Biochemist: The target is the acetyltransferase EpsM from Bacteroidota: MYLYGASGHAKVIIDILRDMGMPIMGAFDKNPAITEVGGIPVLGAEIEEKLKEPVIISIGDNAIRRRVAEKLDVAFGKAVHPTAIISPSATIAEGTVVMQGAIIQADATIGKHAIINTGASIDHDCKIGDYAHISPGAVLSGNVLVGEGTHIGAGAVVIPNLKIGKWCKIGAGAVVIRDLPDGVTAVGNPARIIKEHQTNI

The starting design is an 81-residue minibinder: SEREAAVRKYAGMPQAVIDPMLQVFRGAVERGGEKEEEIAFFDEFKEDFLLMLLVAAQRRGDEEVAAFVERVIARKRRRAQ

Computed backbone of the complex, before any changes:
Amino acid sequence: MYLYGASGHAKVIIDILRDMGMPIMGAFDKNPAITEVGGIPVLGAEIEEKLKEPVIISIGDNAIRRRVAEKLDVAFGKAVHPTAIISPSATIAEGTVVMQGAIIQADATIGKHAIINTGASIDHDCKIGDYAHISPGAVLSGNVLVGEGTHIGAGAVVIPNLKIGKWCKIGAGAVVIRDLPDGVTAVGNPARIIKEHQTNI
Amino acid sequence: SEREAAVRKYAGMPQAVIDPMLQVFRGAVERGGEKEEEIAFFDEFKEDFLLMLLVAAQRRGDEEVAAFVERVIARKRRRAQ
Repeated sequence: MYLYGASGHAKVIIDILRDMGMPIMGAFDKNPAITEVGGIPVLGAEIEEKLKEPVIISIGDNAIRRRVAEKLDVAFGKAVHPTAIISPSATIAEGTVVMQGAIIQADATIGKHAIINTGASIDHDCKIGDYAHISPGAVLSGNVLVGEGTHIGAGAVVIPNLKIGKWCKIGAGAVVIRDLPDGVTAVGNPARIIKEHQTNI
Repeated sequence: SEREAAVRKYAGMPQAVIDPMLQVFRGAVERGGEKEEEIAFFDEFKEDFLLMLLVAAQRRGDEEVAAFVERVIARKRRRAQ
């Protein structure tokens, strides 16, 4: 496994890969001051040769992670921590990271390059879009849809059967009790839209 | 009963969902739990989900929240006639 990105997010992914027994061949980062991360050498700023092993994009920002994924011509891996509890009927696409203690229930589908963070709970029949980030301790009830690039904040709660649009930002500890359109920031209990931004980014 | 059926349907619902939902109803009660606008806010909630939350409020002894959820259910039933 190679890492693209050598910041704090990469440290967590390194721990996951080590607990999986997955060899880590090196990392890449554009910051020349970073020469290693978590005991893994930084091999350079860019991938300049054909890699024999897959890549995980270890960049926390959803939009940057998407842009990198669209530019790289590589095989993408995935990392699933051994302590994650994942239903046999759930599906997890390439590039996705599932962190320690996450729970993914029956018939849930997780898109490409998503982040299912520490202790997140994703109930039955949820659909998580590409490049989405489900933050630590967030709880999605059954049959929730989360759009591409959306960030569900730490400890946020979503009640059953809701649709959250693309490129939303849900505040930490928010309680989402209604559908949300694309490109909104919602916070509080109950969650209220406090900002609308363009989804054509 | 319909309450027992609702509790069974949502038997896997974690307290991490139930607790914040009861706080949502508590907030409505504090703003005026008999006001039509507070009650009507919940018109789109599924009745079986409301019944499960009603039982949760009753089990906690939160009589004001339970009464509010009953008003929401009663309004929904009147509108369905």

How does it sit on the target?

Structural biologist: All the structures and binding effects here are computed, and none is measured. The helical binder covers a largely hydrophobic patch of target loops. Every target residue we discuss is numbered above 100, and lower numbers belong to the binder.

Along binder helix 2, Val17 meets target Val157, Pro20 meets Val175, Met21 lies against Ile159 and Ile177, and Val24 rests on Pro190. Binder Met13 touches Pro160, Phe45 spans Ile159 and Ile177, and Phe49 covers Ile159 and Pro160. Two target arginines border the patch. Arg178 contacts binder Phe41 and forms a salt bridge with Glu44, while Arg192 lies near the similarly charged Arg31.

Biochemist: What does p.Val24Trp/p.Lys46Gln do?

Structural biologist: This mutant ranks far lower than the start, which remains the parent sequence. Val24 sits against target Pro190 and the loop residue Lys46 only grazes Asn161, but with both replaced the binder has no reliable placement. Tryptophan may be too bulky for the space valine fills, though the two substitutions cannot be separated.

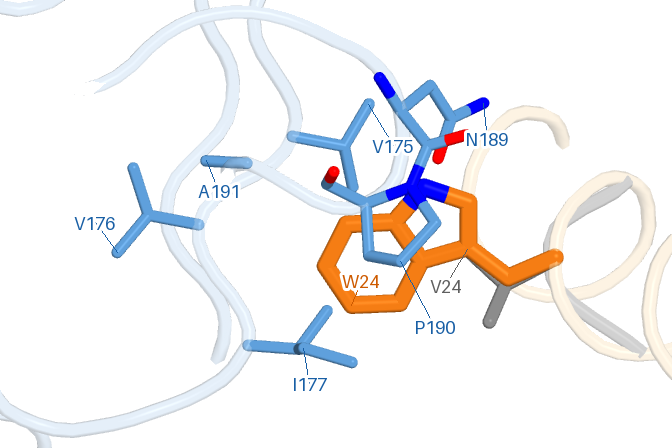
The p.Val24Trp substitution overlaid on the parent's pose, with the old side chain gray, the new one orange, and target Val175, Ile177, Asn189, Pro190 and their neighbors blue. The close-ups each come from a single predicted structure, whose polar contacts are dashed; the text follows the consensus of the predictions, so the two can differ.

Biochemist: What about p.Phe41Glu?

Structural biologist: Predicted binding is improved, and this becomes the parent sequence. Phe41, in helix 3, lies against target Ile177 and Arg178, with a backbone hydrogen bond to the latter. Glutamate gives up that packing, keeps the hydrogen bond and forms salt bridges with both Arg178 and Arg192. A negative charge seems to suit this positive edge better than an aromatic ring does.

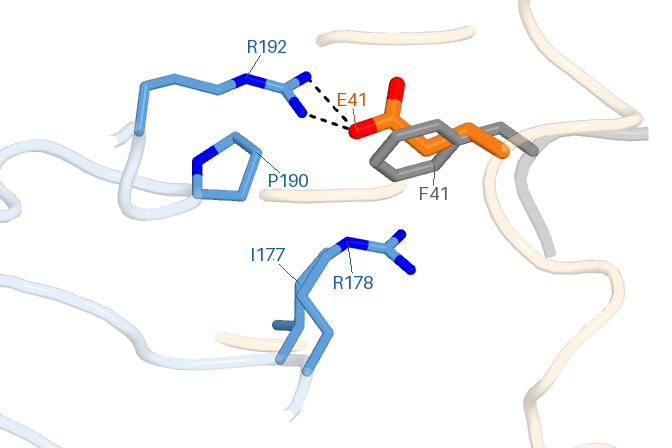
The p.Phe41Glu substitution with target Ile177, Arg178, Pro190 and Arg192.

Biochemist: How does p.Tyr10Val fare?

Structural biologist: It is predicted to be severely damaging. Tyr10, in helix 1, only brushes target Pro160, so its contacts do not explain why the mutant lacks a dependable pose. Perhaps the ring supports the binder's own fold in a way that valine, smaller and less suited to helices, cannot.

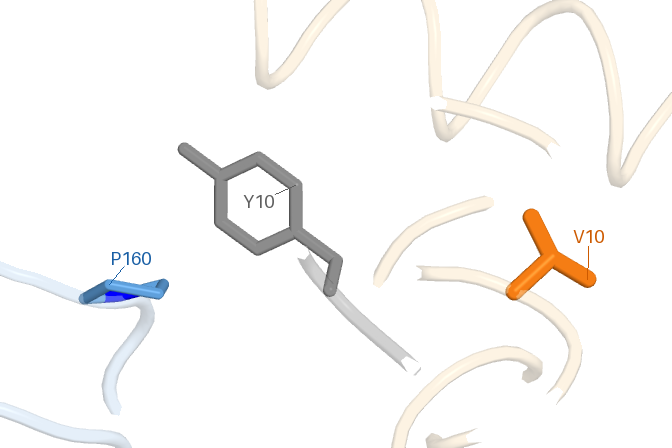
The p.Tyr10Val substitution overlaid on the parent's pose, beside target Pro160.

Biochemist: And p.Met21Gly/p.Glu41Pro?

Structural biologist: The pair is expected to hurt badly, and no clear binding arrangement emerges. Glycine removes the side chain that reaches target Ile159 and Ile177, and proline removes the charge that pairs with Arg178 and Arg192. Both residues also tend to destabilize helices, so either could be responsible.

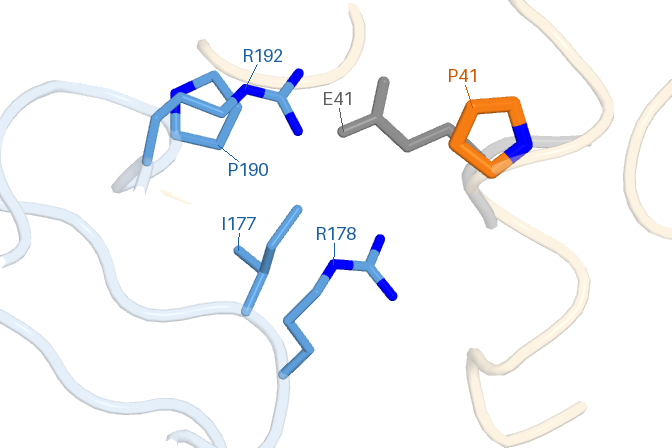
The p.Glu41Pro substitution overlaid on the parent's pose, near target Ile177, Arg178, Pro190 and Arg192.

Biochemist: What happens with p.Phe49Met?

Structural biologist: Predicted binding is greatly reduced. From helix 4, phenylalanine covers target Ile159 and Pro160, whereas methionine holds only Pro160. The helix 2 contacts shift too: Val17 loses Val157, Pro20 moves from Val175 to Val157, and Val24 picks up Val175. The broad, rigid ring may seat the whole binder better than a flexible chain, even though both are hydrophobic.

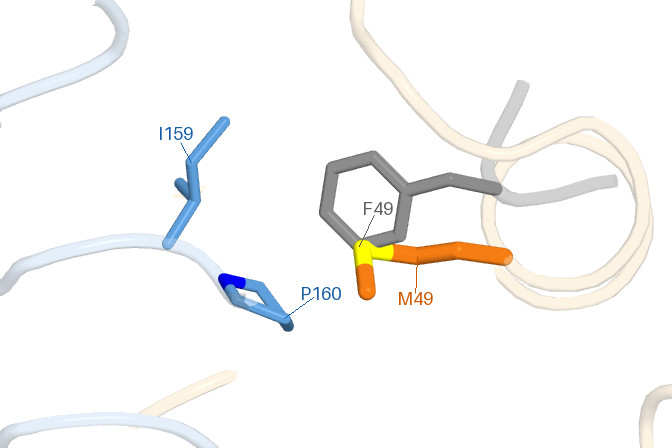
The p.Phe49Met substitution with target Ile159 and Pro160.

Biochemist: Where does p.Val17Leu/p.Phe42His rank?

Structural biologist: Far lower than the parent sequence, with the binder's position left uncertain. In the parent, Val17 rests on target Val157, and Phe42 in helix 3 lightly touches Ile177. Leucine's extra length might crowd the first site, or the more polar histidine might sit poorly at the second.

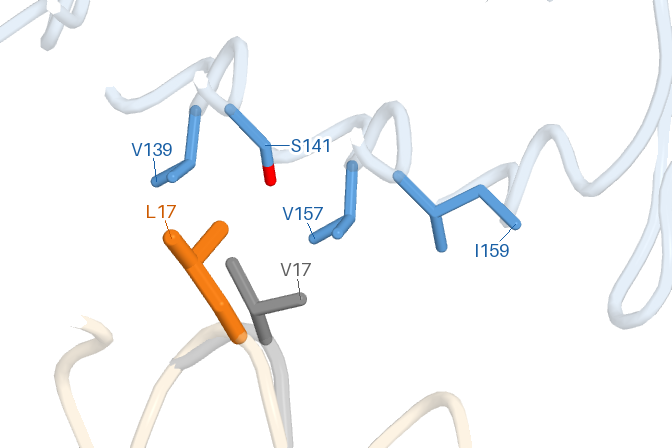
The p.Val17Leu substitution overlaid on the parent's pose, among target Val139, Ser141, Val157 and Ile159.

Biochemist: What is the prediction for p.Val24Tyr?

Structural biologist: It is expected to hurt a great deal. Valine fits against target Pro190, while the tyrosine mutant cannot be placed with confidence. As a single substitution, it shows that position 24 is sensitive in its own right. Together with the tryptophan mutant, it suggests there is little room for a ring.

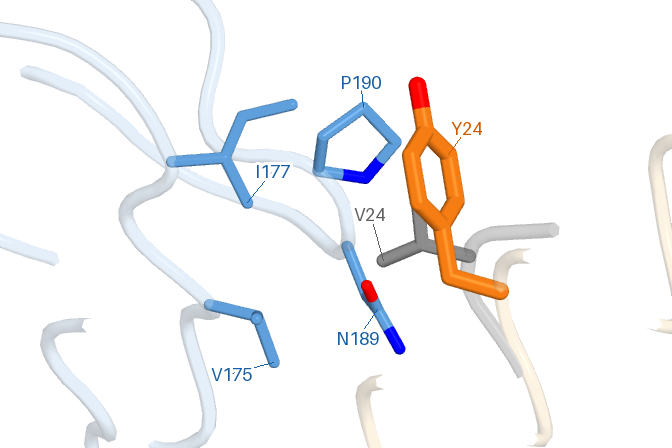
The p.Val24Tyr substitution with target Val175, Ile177, Asn189 and Pro190.

Biochemist: How about p.Val17Gln/p.Gln23Asn?

Structural biologist: This mutant is predicted to be highly damaging, and it yields no trustworthy pose. Glutamine puts a polar amide where Val17 meets the hydrophobic target Val157, and asparagine shortens a helix 2 side chain that just reaches Asn189. Both mutants that replace Val17 do poorly, but each carries a second substitution, so the case for valine is only suggestive.

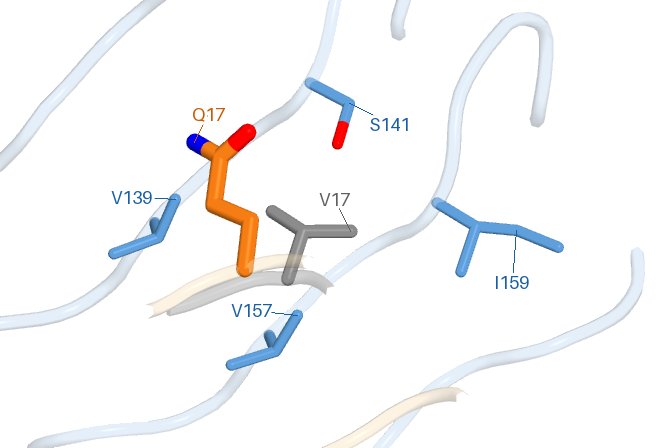
The p.Val17Gln substitution overlaid on the parent's pose, among target Val139, Ser141, Val157 and Ile159.

Biochemist: And p.Pro20Gln/p.Val24Tyr?

Structural biologist: It ranks far lower. The parent's contacts, Pro20 with target Val175 and Val24 with Pro190, give way to an ill-defined complex. Tyrosine alone already causes a large drop, so all we learn about glutamine at 20 is that it fails to compensate.

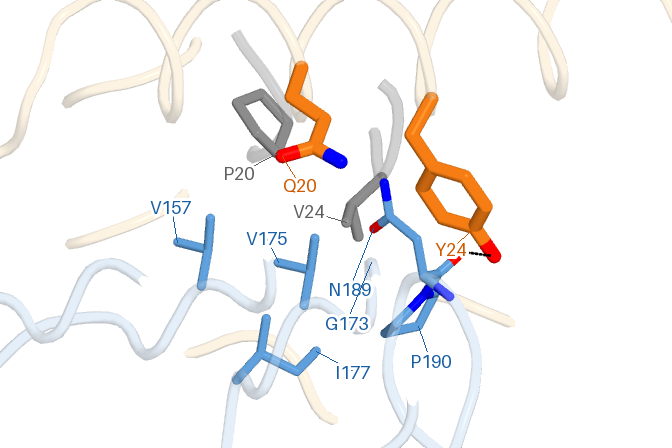
The p.Pro20Gln/p.Val24Tyr substitutions with target Val157, Gly173, Val175, Ile177, Asn189 and Pro190.

Biochemist: What does p.Glu41Arg/p.Phe45Met do?

Structural biologist: Predicted binding is sharply reduced, with no convincing pose. Arginine replaces the acidic partner of target Arg178 and Arg192 with a charge that probably repels them. Methionine also removes the loop's aromatic ring from Ile159 and Ile177, and its share of the loss is unknown.

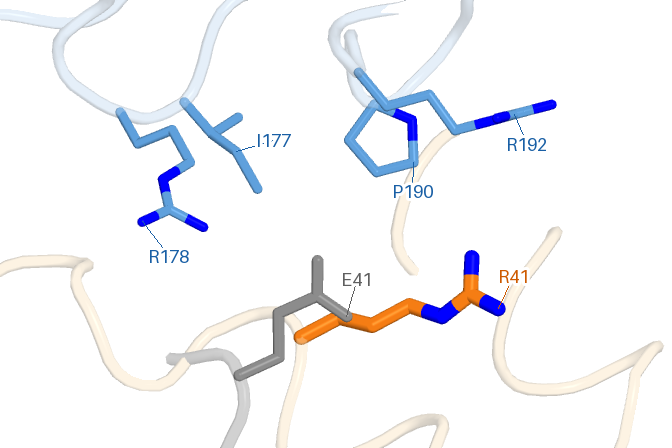
The p.Glu41Arg substitution with target Ile177, Arg178, Pro190 and Arg192.

Biochemist: How does p.Ala16Leu/p.Val24Ile compare?

Structural biologist: It ranks much lower, and its placement is unresolved. In the parent sequence, Ala16 skims target Val139 and Val157, and Val24 sits on Pro190. Both substitutions add hydrophobic bulk to helix 2, which may lie too close to the target to accept it. Isoleucine adds just one carbon, but we cannot tell whether that alone is too much.

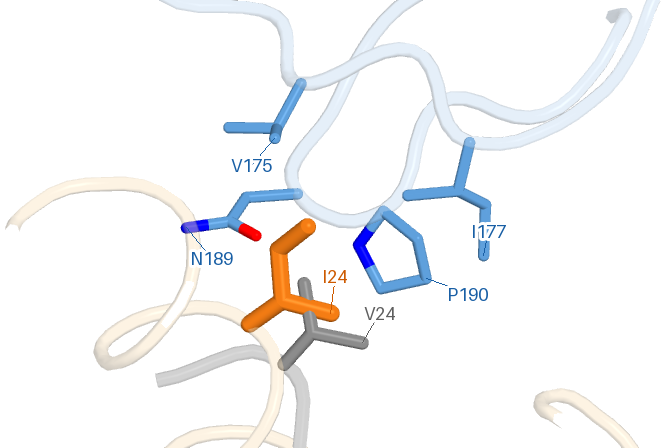
The p.Val24Ile substitution with target Val175, Ile177, Asn189 and Pro190.

Biochemist: What about p.Glu41Val?

Structural biologist: It is predicted to be very damaging. Valine cannot make glutamate's salt bridges to target Arg178 and Arg192, and the mutant has no well-defined pose. Lost charge may be only part of the reason, since the start docks with an uncharged phenylalanine here. Valine probably lacks that ring's reach as well, and its branching is unfavorable in a helix.

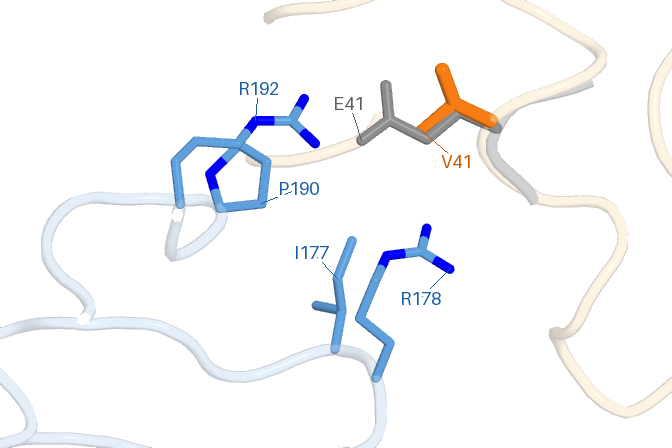
The p.Glu41Val substitution overlaid on the parent's pose, near target Ile177, Arg178, Pro190 and Arg192.

Biochemist: And p.Pro14Leu?

Structural biologist: It ranks lower, though the drop is less severe. Pro14, in the loop before helix 2, grazes target Val139. Leucine reaches Ser121 as well but settles firmly on neither. Such faint contacts may not repay the loss of proline's rigidity.

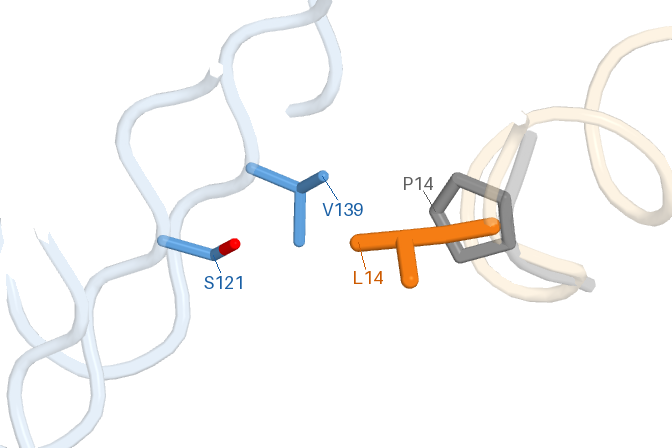
The p.Pro14Leu substitution with target Ser121 and Val139.

Biochemist: How does p.Phe45Leu fare?

Structural biologist: It is predicted to be advantageous, and it joins Glu41 in the parent sequence. Phenylalanine contacts target Ile159 and Ile177, and leucine keeps only Ile177. Elsewhere, however, binder Val24 gains Val175 and Asn189, and Phe42 now presses against Ile177. The smaller loop side chain seems to let other residues settle closer to the target.

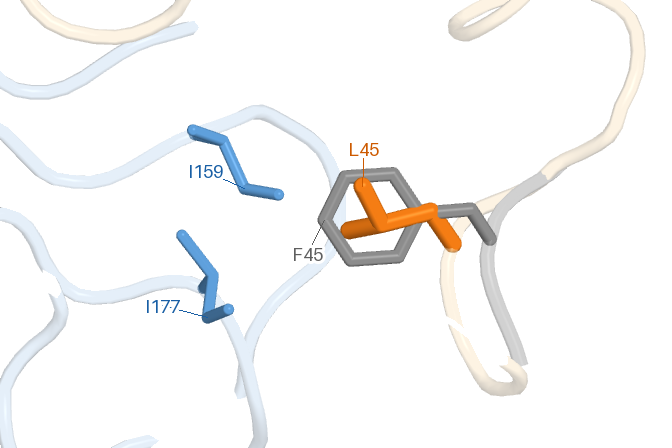
The p.Phe45Leu substitution with target Ile159 and Ile177.

Biochemist: What happens with p.Arg3Glu/p.Pro20Ala?

Structural biologist: This mutant ranks higher, so both substitutions are carried forward. Position 3, in helix 1, has no stable target contact as either residue. Ala20 touches target Val157 and Val175, just as Pro20 does in the current parent, and binder Pro14 now rests firmly on Val139. Alanine may make helix 2 more regular while staying small, and glutamate may help through the binder's overall charge. Neither can be credited separately.

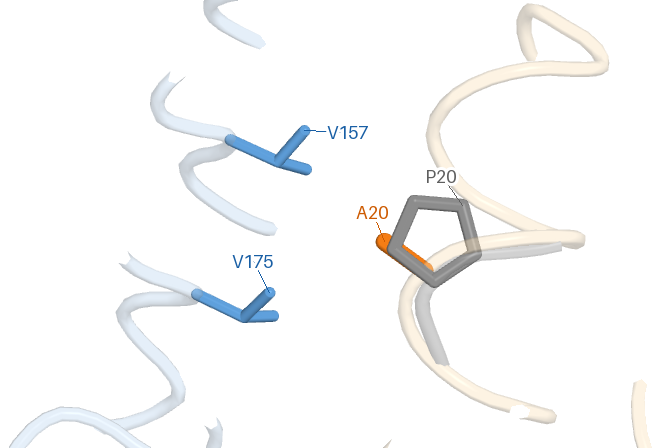
The p.Pro20Ala substitution with target Val157 and Val175.

Biochemist: Which design is best overall?

Structural biologist: The one carrying p.Arg3Glu/p.Pro20Ala/p.Phe41Glu/p.Phe45Leu, which ranks far higher than the start and has a confidently predicted interface. Its sequence is: SEEEAAVRKYAGMPQAVIDAMLQVFRGAVERGGEKEEEIAEFDELKEDFLLMLLVAAQRRGDEEVAAFVERVIARKRRRAQ

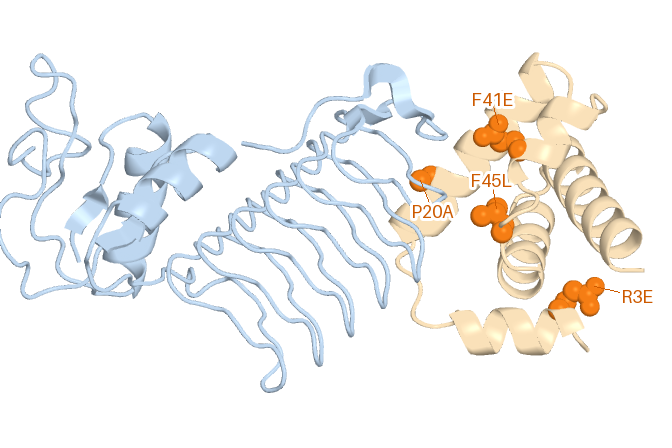
The final complex, with the target pale blue, the binder pale orange and the side chains that differ from the start as orange spheres.

Biochemist: So what does this target want from a binder?

Structural biologist: The predictions favor a closely fitted hydrophobic face with an acidic residue at its edge. Glutamate at binder position 41 pairs with target Arg178 and Arg192. Compact side chains on helix 2, namely Val17, Ala20 and Val24, cover target Val157, Val175 and Pro190. Larger hydrophobic ones, Met13, Met21, Phe42 and Phe49, cover Ile159, Pro160 and Ile177. Leucine is preferred to phenylalanine at 45, apparently for the fit it allows elsewhere, since it is not among the final design's main contacts. Tyr10 and Pro14 are also worth keeping, although both start with only faint contacts.

The single substitutions argue against tyrosine at 24, valine at 41 and trading the ring at 49 for methionine. With less certainty, the paired ones warn against extra bulk or polarity on the contact face of helix 2, glycine at 21, and proline or a positive charge at 41.